Side-chain requirements of a nanobody against a tail assembly chaperone

The site on this tail assembly chaperone E/41/14-like protein from Pseudomonadota posed a mixed chemical problem. Its helices offered nonpolar side chains interspersed with hydroxyl groups and a glutamate, while the adjoining loops carried both positive and negative charges. A binder had to cover the nonpolar surface without stranding the polar groups beside it.

Target sequence: MTTPTSKTIMLDTPIKRGQQTINEVTVRKPNAGELRGLSLSSLLTLDVNELGKLLPRITTPILHEPDIQQLDPADLVELGTGAISFFVKKDKQEALSPTA

Starting nanobody sequence: QVQLVESGGGSVQAGGSLRLSCAASGVTGRLVSMGWFRQAPGKQREFVAAIYIRIGGTYYADSVKGRFTITRDNAKNTMYLQMDSLKPEDTAVYYCNAVSFSSSSRVKKYWGQGTQVTVSS

Computed backbone of the complex, before any changes:
């Protein structure tokens, strides 16, 4: 089983940029260079200013910092946790103790 | 009014164990994560561990990986930090952190008052 390197998030509140309407955003796993200058602790707590620095580097279509500052809170959480999901370790909740 | 109350701090010899608790009350909206930060005298506050509620999963600072375990009581907004194989460099005030959001407000961050952990050699 391969580990996903991107996630596509459907926005609850689409972003309108001129004639363009963005309904979904793909967030990819950042590389080390893309994390340069960022506070990992701020990203891990969903700091909007820090996400505003990271997300433009890893989103398709590119979300610019003003777009991020004006995101619906639910969409910001989905995009932010989508980015964080590449850092977290998932539990093996299906594994059972042999002696249980 | 949101309150995060830490407990379980104390003094222990190196190699020992402690379990911290953090109870969240008054949180409106939806919890995204809970976690722990720590601050030793004269040092910057540093991240220790986090647990993410909806997406699932945990993240640990390298300095505590393999020794600390963060868990959450599914029935309550209460989080725990099991600290094993404690070292003197783990001595710090430990702060509970929570992140939440609601449809009508921005993402909000909350902090506890802190609990002292002292590890003697």
């Amino acid at each position: 089983m391969t580990t996903p390197t991107s996630k596509t998030i459907m926005l609850d509140t689409p972003i309108k940029r001129g004639q363009q309407t963005i309904n979904e955003v793909t967030v990819r796993k950042p590389n080390a260079g893309e994390l340069r200058g960022l506070s990992l602790s701020s990203l891990l707590t969903l700091d909007v200013n820090e996400l505003g620095k990271l997300l433009p580097r890893i989103t398709t279509p590119i979300l610019h910092e003003p777009d991020i500052q004006q995101l619906d809170p639910a969409d910001l959480v989905e995009l932010g946790t989508g980015a964080i999901s590449f850092f977290v370790k998932k539990d093996k909740q299906e594994a059972l103790s042999p002696t249980a | 009014q949101v309150q995060l109350v830490e407990s379980g701090g104390g003094s222990v010899q190196a190699g020992g164990s402690l379990r911290l608790s953090c109870a969240a009350s008054g949180v409106t909206g939806r919890l995204v994560s809970m976690g722990w930060f720590r601050q030793a005298p004269g040092k910057q506050r540093e991240f220790v561990a986090a647990i993410y509620i909806r997406i699932g999963g945990t993240y640990y600072a390298d300095s505590v990986k393999g020794r600390f375990t963060i868990t959450r009581d599914n029935a309550k907004n209460t989080m725990y930090l099991q600290m094993d194989s404690l070292k003197p460099e783990d001595t710090a005030v430990y702060y509970c952190n929570a992140v939440s959001f609601s449809s009508s407000s921005r993402v909000k961050k909350y902090w506890g008052q802190g609990t002292q952990v002292t590890v003697s050699s």

All structures and binding outcomes described here were computational estimates, and none was measured. Residues are numbered sequentially along each chain, not by an antibody scheme. Mutations were always made in the binder, and each mutant was built on and compared with the best design so far.

The first mutant was Tyr52Phe + Tyr59Met, both in CDR2. Tyr52 had hydrogen-bonded to the target's Leu44 backbone and lain against Leu44, Ile84 and Val88, while Tyr59 covered target Leu40, Leu44, Phe87 and Val88. Predicted binding was greatly weakened, and the binder could not be placed reliably. Phenylalanine lacks tyrosine's hydroxyl, so a lost hydrogen bond was a plausible cause, although the methionine may have contributed.

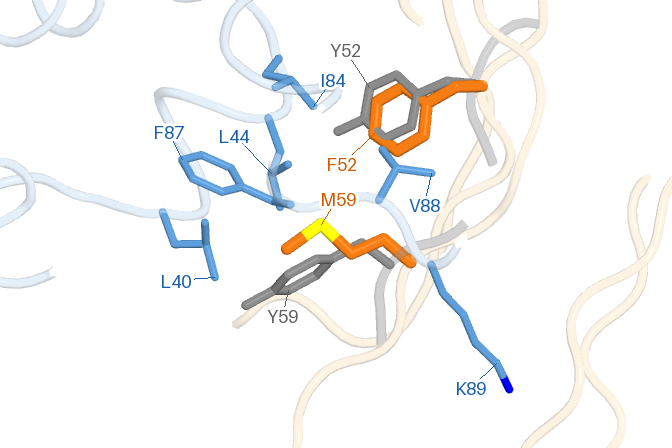
Tyr52Phe + Tyr59Met near target Leu44, Ile84, Phe87 and Val88, with old side chains gray, new ones orange and target residues blue. Only one of the repeated predictions is pictured each time, with dashes for its possible hydrogen bonds; a bond that most other predictions lack is treated as absent in the text.

Phe101Tyr + Arg106Gly altered CDR3, where Phe101 rested on target Pro73, Ala74 and Val77, and Arg106 grazed Gln69 and Pro73. The pair was a predicted improvement and was carried forward. Tyr101 kept Ala74 and Val77, and Gly106 only brushed Pro73. The aromatic cover was thus largely preserved, but no new contact explained the gain.

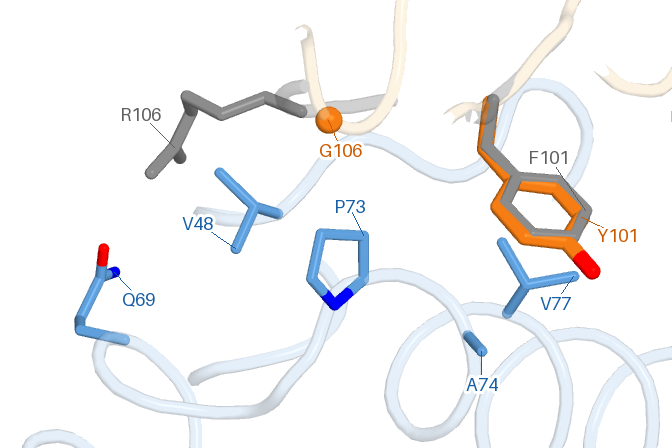
Phe101Tyr + Arg106Gly near target Gln69, Pro73, Ala74 and Val77.

In Gly57Leu + Lys109Arg, the CDR2 glycine had lain lightly against target Val88, Lys89 and Lys90, and the CDR3 lysine had a hydrogen bond to Thr45 and a salt bridge to Asp47. The mutant was predicted to bind less readily. Arg109 kept the salt bridge and Leu57 reached target Ser85 and Val88, but the binder shifted and its Thr58 lost a backbone hydrogen bond with Lys89. Added bulk at position 57 may have displaced the loop.

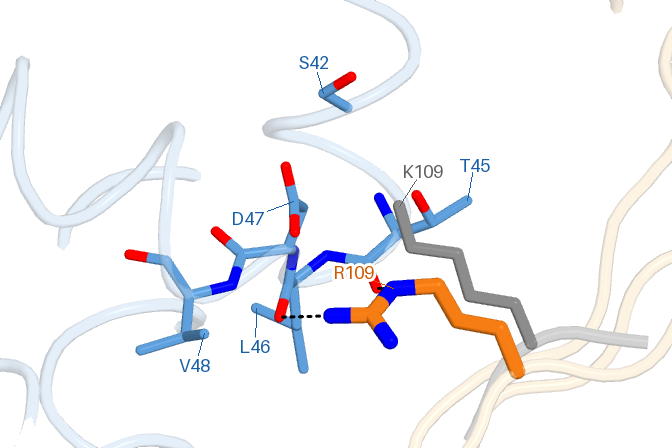
Lys109Arg near target Thr45, Leu46 and Asp47.

Gly56Gln + Val99Gln replaced a CDR2 glycine that skimmed target Val88 and Lys90, and a CDR3 valine seated on Thr45 and Leu46. The model made this binder a much looser partner. Gln56 only grazed the target's loop and Gln99 lost Leu46, while binder Ile55 left target Thr81 and binder Lys109 lay less closely against Asp47. These scattered losses did not single out either mutation.

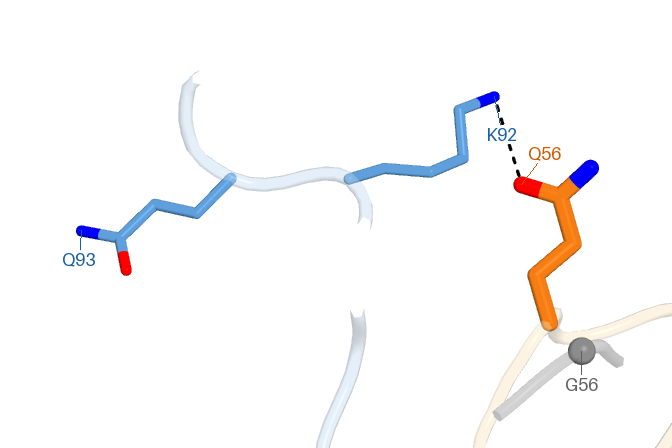
Gly56Gln near target Lys92 and Gln93.

Arg54Asn + Tyr59Leu changed an arginine that formed a salt bridge with target Glu78 and a hydrogen bond to Thr81, and a tyrosine then covering Leu40, Leu44 and Phe87. Binding was expected to strengthen, and this became the best design so far. Asn54 gave up the salt bridge but both bonded to and rested on Thr81, while Leu59 retained Leu44 and Phe87. Shorter side chains apparently sufficed when they matched the polarity of their partners.

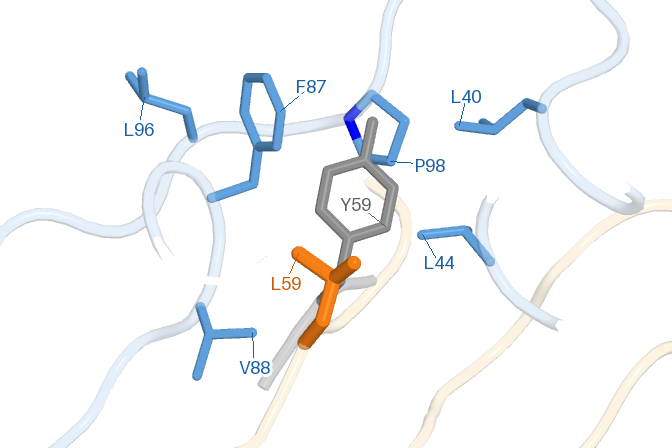
Tyr59Leu near target Leu40, Leu44, Phe87 and Val88.

Val32Asn + Asn54Gly changed the CDR1 valine lying on target Leu46 and Val77, along with the asparagine bonded to Thr81. This variant lost a great deal of predicted affinity. Asn32 bonded to Thr81 but left both nonpolar partners, Gly54 made no lasting contact, and binder Tyr101 lost its contact with target Pro73. The relocated hydrogen bond apparently could not repay the lost packing.

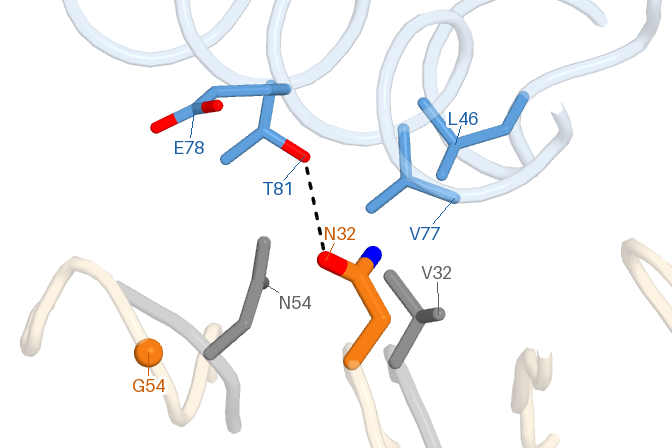
Val32Asn + Asn54Gly near target Leu46, Val77, Glu78 and Thr81.

Asn54Arg + Tyr101His restored arginine in place of the partner of target Thr81 and changed the ring over Pro73, Ala74 and Val77. Modelled binding was weakened. Arg54 regained the Glu78 salt bridge without holding Thr81, and His101 lost Pro73. Either the loss of Thr81 or a smaller, more polar ring on a nonpolar patch could have been responsible.

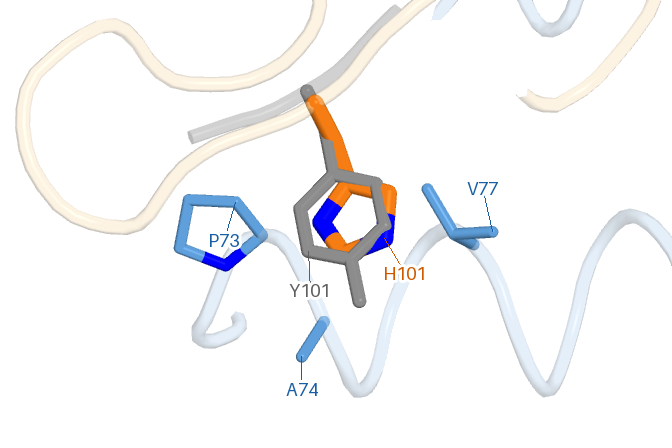
Tyr101His near target Pro73, Ala74 and Val77.

Ile51Asn + Gly56Gln involved two CDR2 residues that had done little, the isoleucine having no consistent contact and the glycine merely brushing target Lys90. The result was a computed improvement, and both mutations were retained. Asn51 hydrogen-bonded to target Asp91, Gln56 paired with it backbone to backbone, and binder Thr58 gained a bond to it as well. This network probably anchored the target's loop. Gln56 had earlier appeared in a much poorer mutant, so its value seemed to depend on its surroundings.

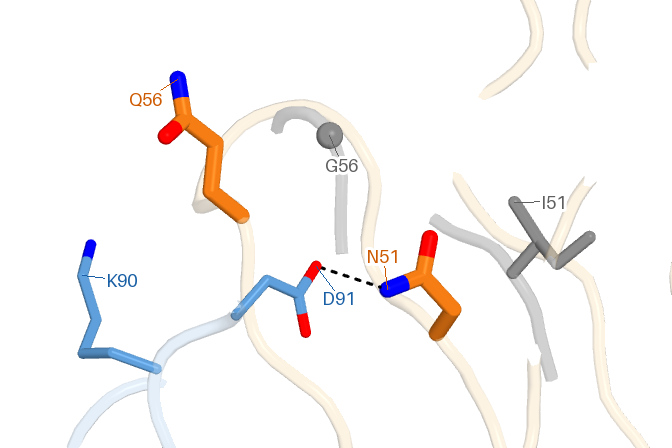
Ile51Asn + Gly56Gln near target Lys90 and Asp91.

Val32Ala + Val99Gln changed the valines flanking target Leu46, which also touched Val77 and Thr45 respectively. The binder was predicted to bind about as before, and the pair was not adopted. Both positions lost Leu46 but kept their other partner, and binder Asn54 gained a hydrogen bond to target Glu78, perhaps in compensation. Gln99 was therefore tolerable in this setting.

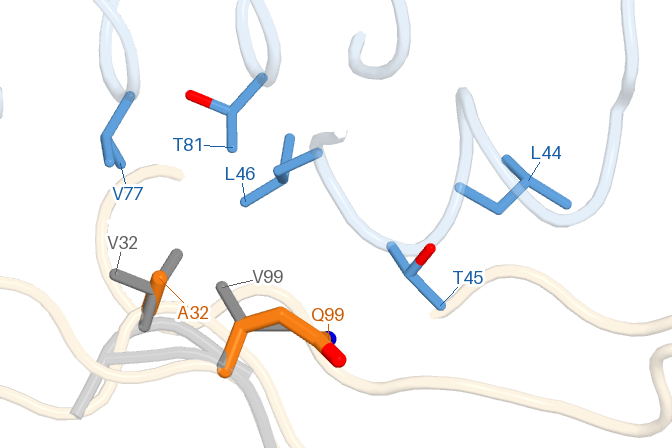
Val32Ala + Val99Gln near target Thr45, Leu46 and Val77.

Leu59Asn + Tyr101Asn replaced the leucine on target Leu44 and Phe87 and the tyrosine on Pro73, Ala74 and Val77. The prediction was of a far looser partner, with no dependable binding geometry. Small polar amides were probably poor cover for these nonpolar patches, although the two effects could not be separated.

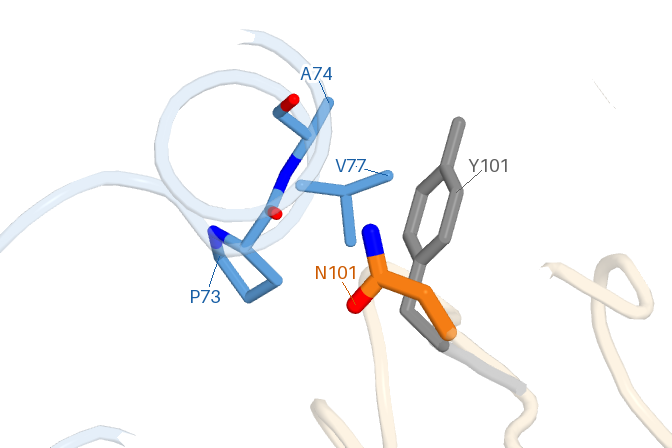
Tyr101Asn, laid onto the earlier design's pose, near target Pro73, Ala74 and Val77.

Val32Ala + Lys108Arg again shortened the valine on target Leu46 and Val77, now alongside a CDR3 lysine with no stable contact. Binding was expected to persist essentially unchanged, and the best design so far stood. Arg108 remained unengaged, Ala32 kept only Val77, and binder Asn54 again bonded to target Glu78. The contact between position 32 and Leu46 appeared dispensable.

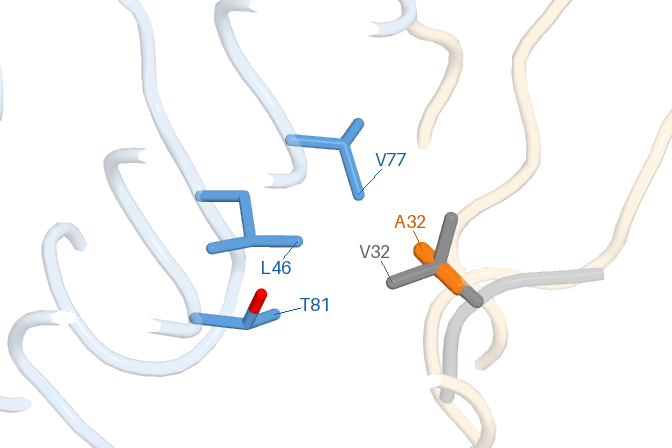
Val32Ala near target Leu46, Val77 and Thr81.

Val32Phe + Thr58Asp enlarged that same valine and replaced the threonine bonded to the target's Lys89 backbone and to Asp91. Predicted affinity fell sharply. Phe32 reached further, to target Thr81 and Ile84, but the binder moved, Asp58 disengaged, and binder Asn51 and Asn54 lost their bonds to Asp91 and Thr81. Repulsion between the aspartates, crowding by the ring, or both may have been responsible.

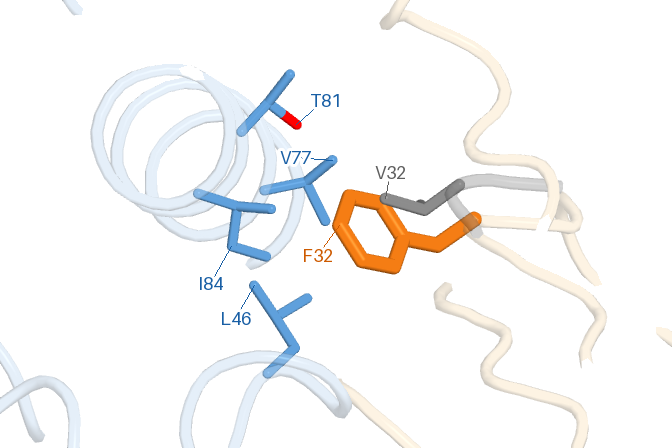
Val32Phe near target Leu46, Val77, Thr81 and Ile84.

Tyr52Lys + Thr58Lys changed the tyrosine engaging the target's Leu44 backbone and Ile84, and the threonine holding Lys89 and Asp91. Computed binding was severely weakened, and no credible complex emerged. A lysine at position 52 would have brought charge to a largely nonpolar surface, and one at position 58 may have been too long to reproduce threonine's bond to Asp91.

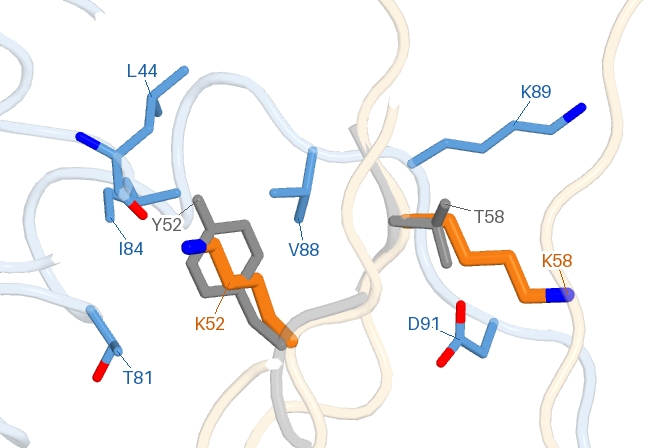
Tyr52Lys + Thr58Lys, laid onto the earlier design's pose, near target Leu44, Ile84, Lys89 and Asp91.

Gly57Lys + Thr58Val altered the glycine whose backbone now bonded to target Asp91, and its neighbor bound to Lys89 and Asp91. This was a predicted regression. The binder shifted, Lys57 settled on target Ser85, Val58 made no persistent contact, and binder Asn51 and Gln56 both released Asp91. Valine resembles threonine in shape but lacks its hydroxyl, and either that loss or the bulk at position 57 could have undone the network.

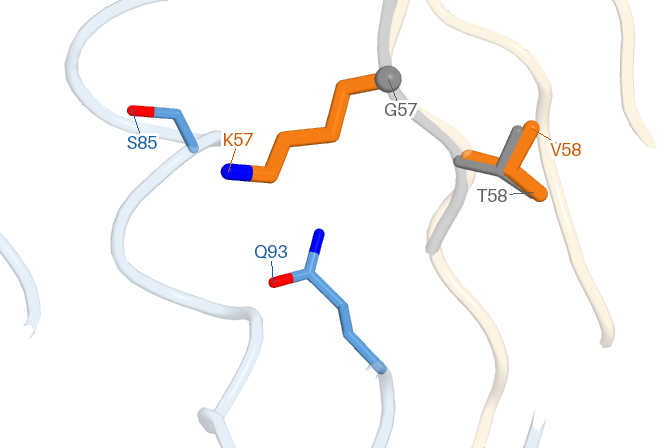
Gly57Lys + Thr58Val near target Ser85 and Gln93, with the old binder laid onto the new pose.

Tyr52Asp + Asn97Gly replaced the tyrosine at target Leu44 and Ile84, and a CDR3 asparagine that only glanced off Thr45. The mutant was predicted to bind far less readily and could not be positioned with confidence. Aspartate was probably too short and too charged to stand in for tyrosine, although glycine could also have loosened the base of CDR3.

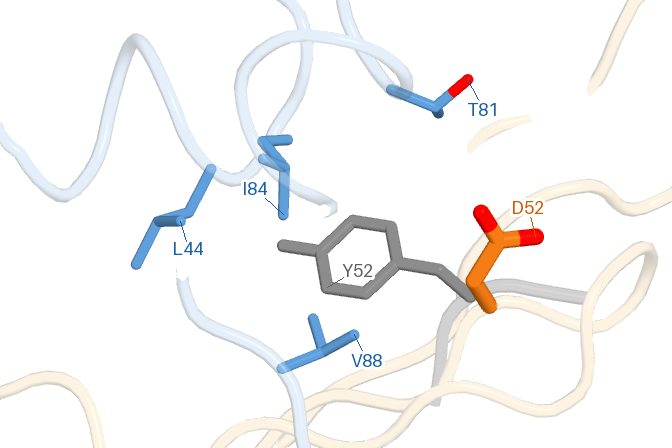
Tyr52Asp, laid onto the earlier design's pose, near target Leu44, Thr81, Ile84 and Val88.

Val32Ser + Gly57Tyr changed the valine on target Leu46 and Val77 and the glycine bonded to Asp91. The modelled binder was a looser partner. Ser32 kept Val77, much as alanine had. Tyr57 took target Ser85 and Val88, which binder Ile55 lost as the complex rearranged, and binder Asn51 released Asp91. The ring seemed the likelier cause, since it displaced existing contacts.

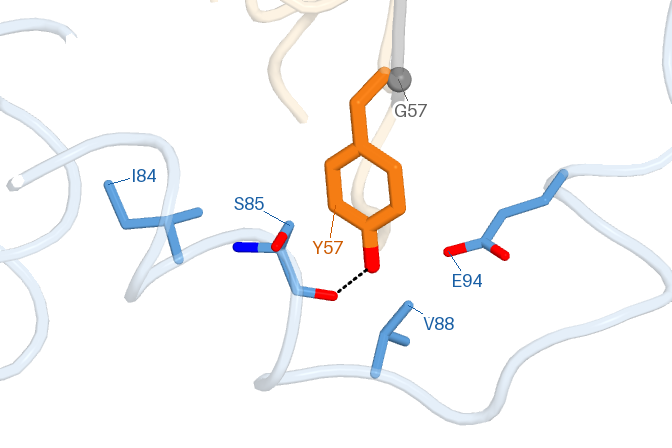
Gly57Tyr near target Ile84, Ser85 and Val88, with the old binder laid onto the new pose.

Gly57Arg + Lys109Arg replaced the glycine at target Asp91 and the lysine holding Thr45 and Asp47. Binding was expected to weaken. Arg109 preserved the salt bridge but not the Thr45 hydrogen bond, and Arg57 scarcely reached target Ser85. The binder shifted again, with Asn51 and Gln56 losing target Asp91, which suggested that even a complementary charge could not offset bulk at position 57.

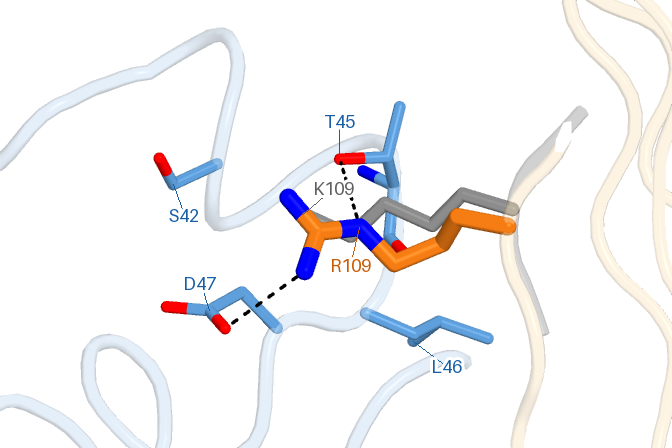
Lys109Arg near target Thr45, Leu46 and Asp47.

Ile55Gly + Tyr101Phe removed the CDR2 side chain spanning target Thr81, Ser85 and Val88, and the hydroxyl of the ring over Pro73, Ala74 and Val77. The variant suffered a large loss of predicted affinity. Phe101 kept the same partners, whereas Gly55 had none, the binder moved, and its bonds from Asn51, Gln56 and Thr58 to the target's loop were lost. The isoleucine had probably braced CDR2 against the helix.

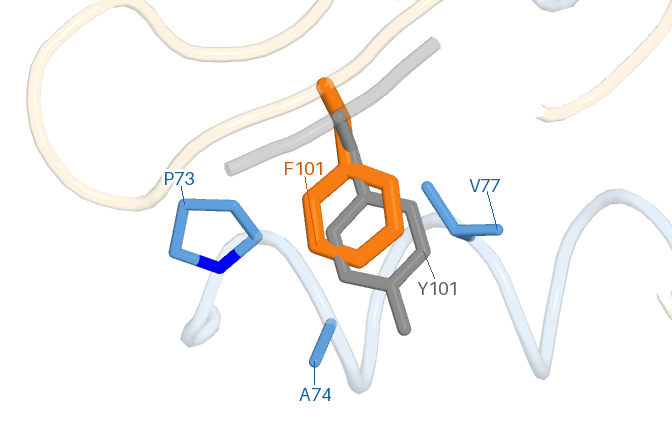
Tyr101Phe near target Pro73, Ala74 and Val77.

The best design overall combined Ile51Asn + Arg54Asn + Gly56Gln + Tyr59Leu + Phe101Tyr + Arg106Gly. It was predicted to bind far better than the starting nanobody, with a confidently modelled interface.

Final sequence: QVQLVESGGGSVQAGGSLRLSCAASGVTGRLVSMGWFRQAPGKQREFVAANYINIQGTLYADSVKGRFTITRDNAKNTMYLQMDSLKPEDTAVYYCNAVSYSSSSGVKKYWGQGTQVTVSS

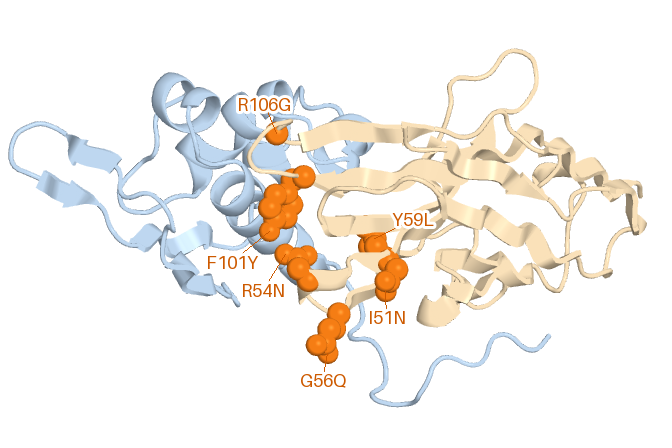
The final complex, with the target pale blue, the binder pale orange and side chains differing from the start as orange spheres.

The predictions favored a binder whose CDR2 combined nonpolar packing with close polar pairing. Tyr52 supplied a ring and a hydrogen bond to the target's Leu44 backbone, Ile55 covered target Thr81, Ser85 and Val88, and Leu59 covered Leu44 and Phe87. Short, neutral polar residues suited the rest: binder Asn54 at target Thr81, and binder Asn51 and Thr58 at target Asp91, supported by the backbone of Gln56 and Gly57. Outside CDR2, the favored design placed an aromatic ring at position 101 over target Pro73, Ala74 and Val77, and Lys109 at target Thr45 and Asp47. Its framework Phe37 and Phe47, never varied, lay on target Ser41, Thr45 and Leu44. Position 32 accepted valine or alanine, and position 99 tolerated glutamine in one setting.

Because mutations came in pairs, these preferences remained inferences. The predictions argued against replacing Tyr52 or Thr58, adding bulk at position 57, stripping the side chain from position 54 or 55, and putting small polar residues at positions 59 and 101 together. Above all, they disfavored new contacts gained at the expense of the hydrogen bonds to target Lys89 and Asp91.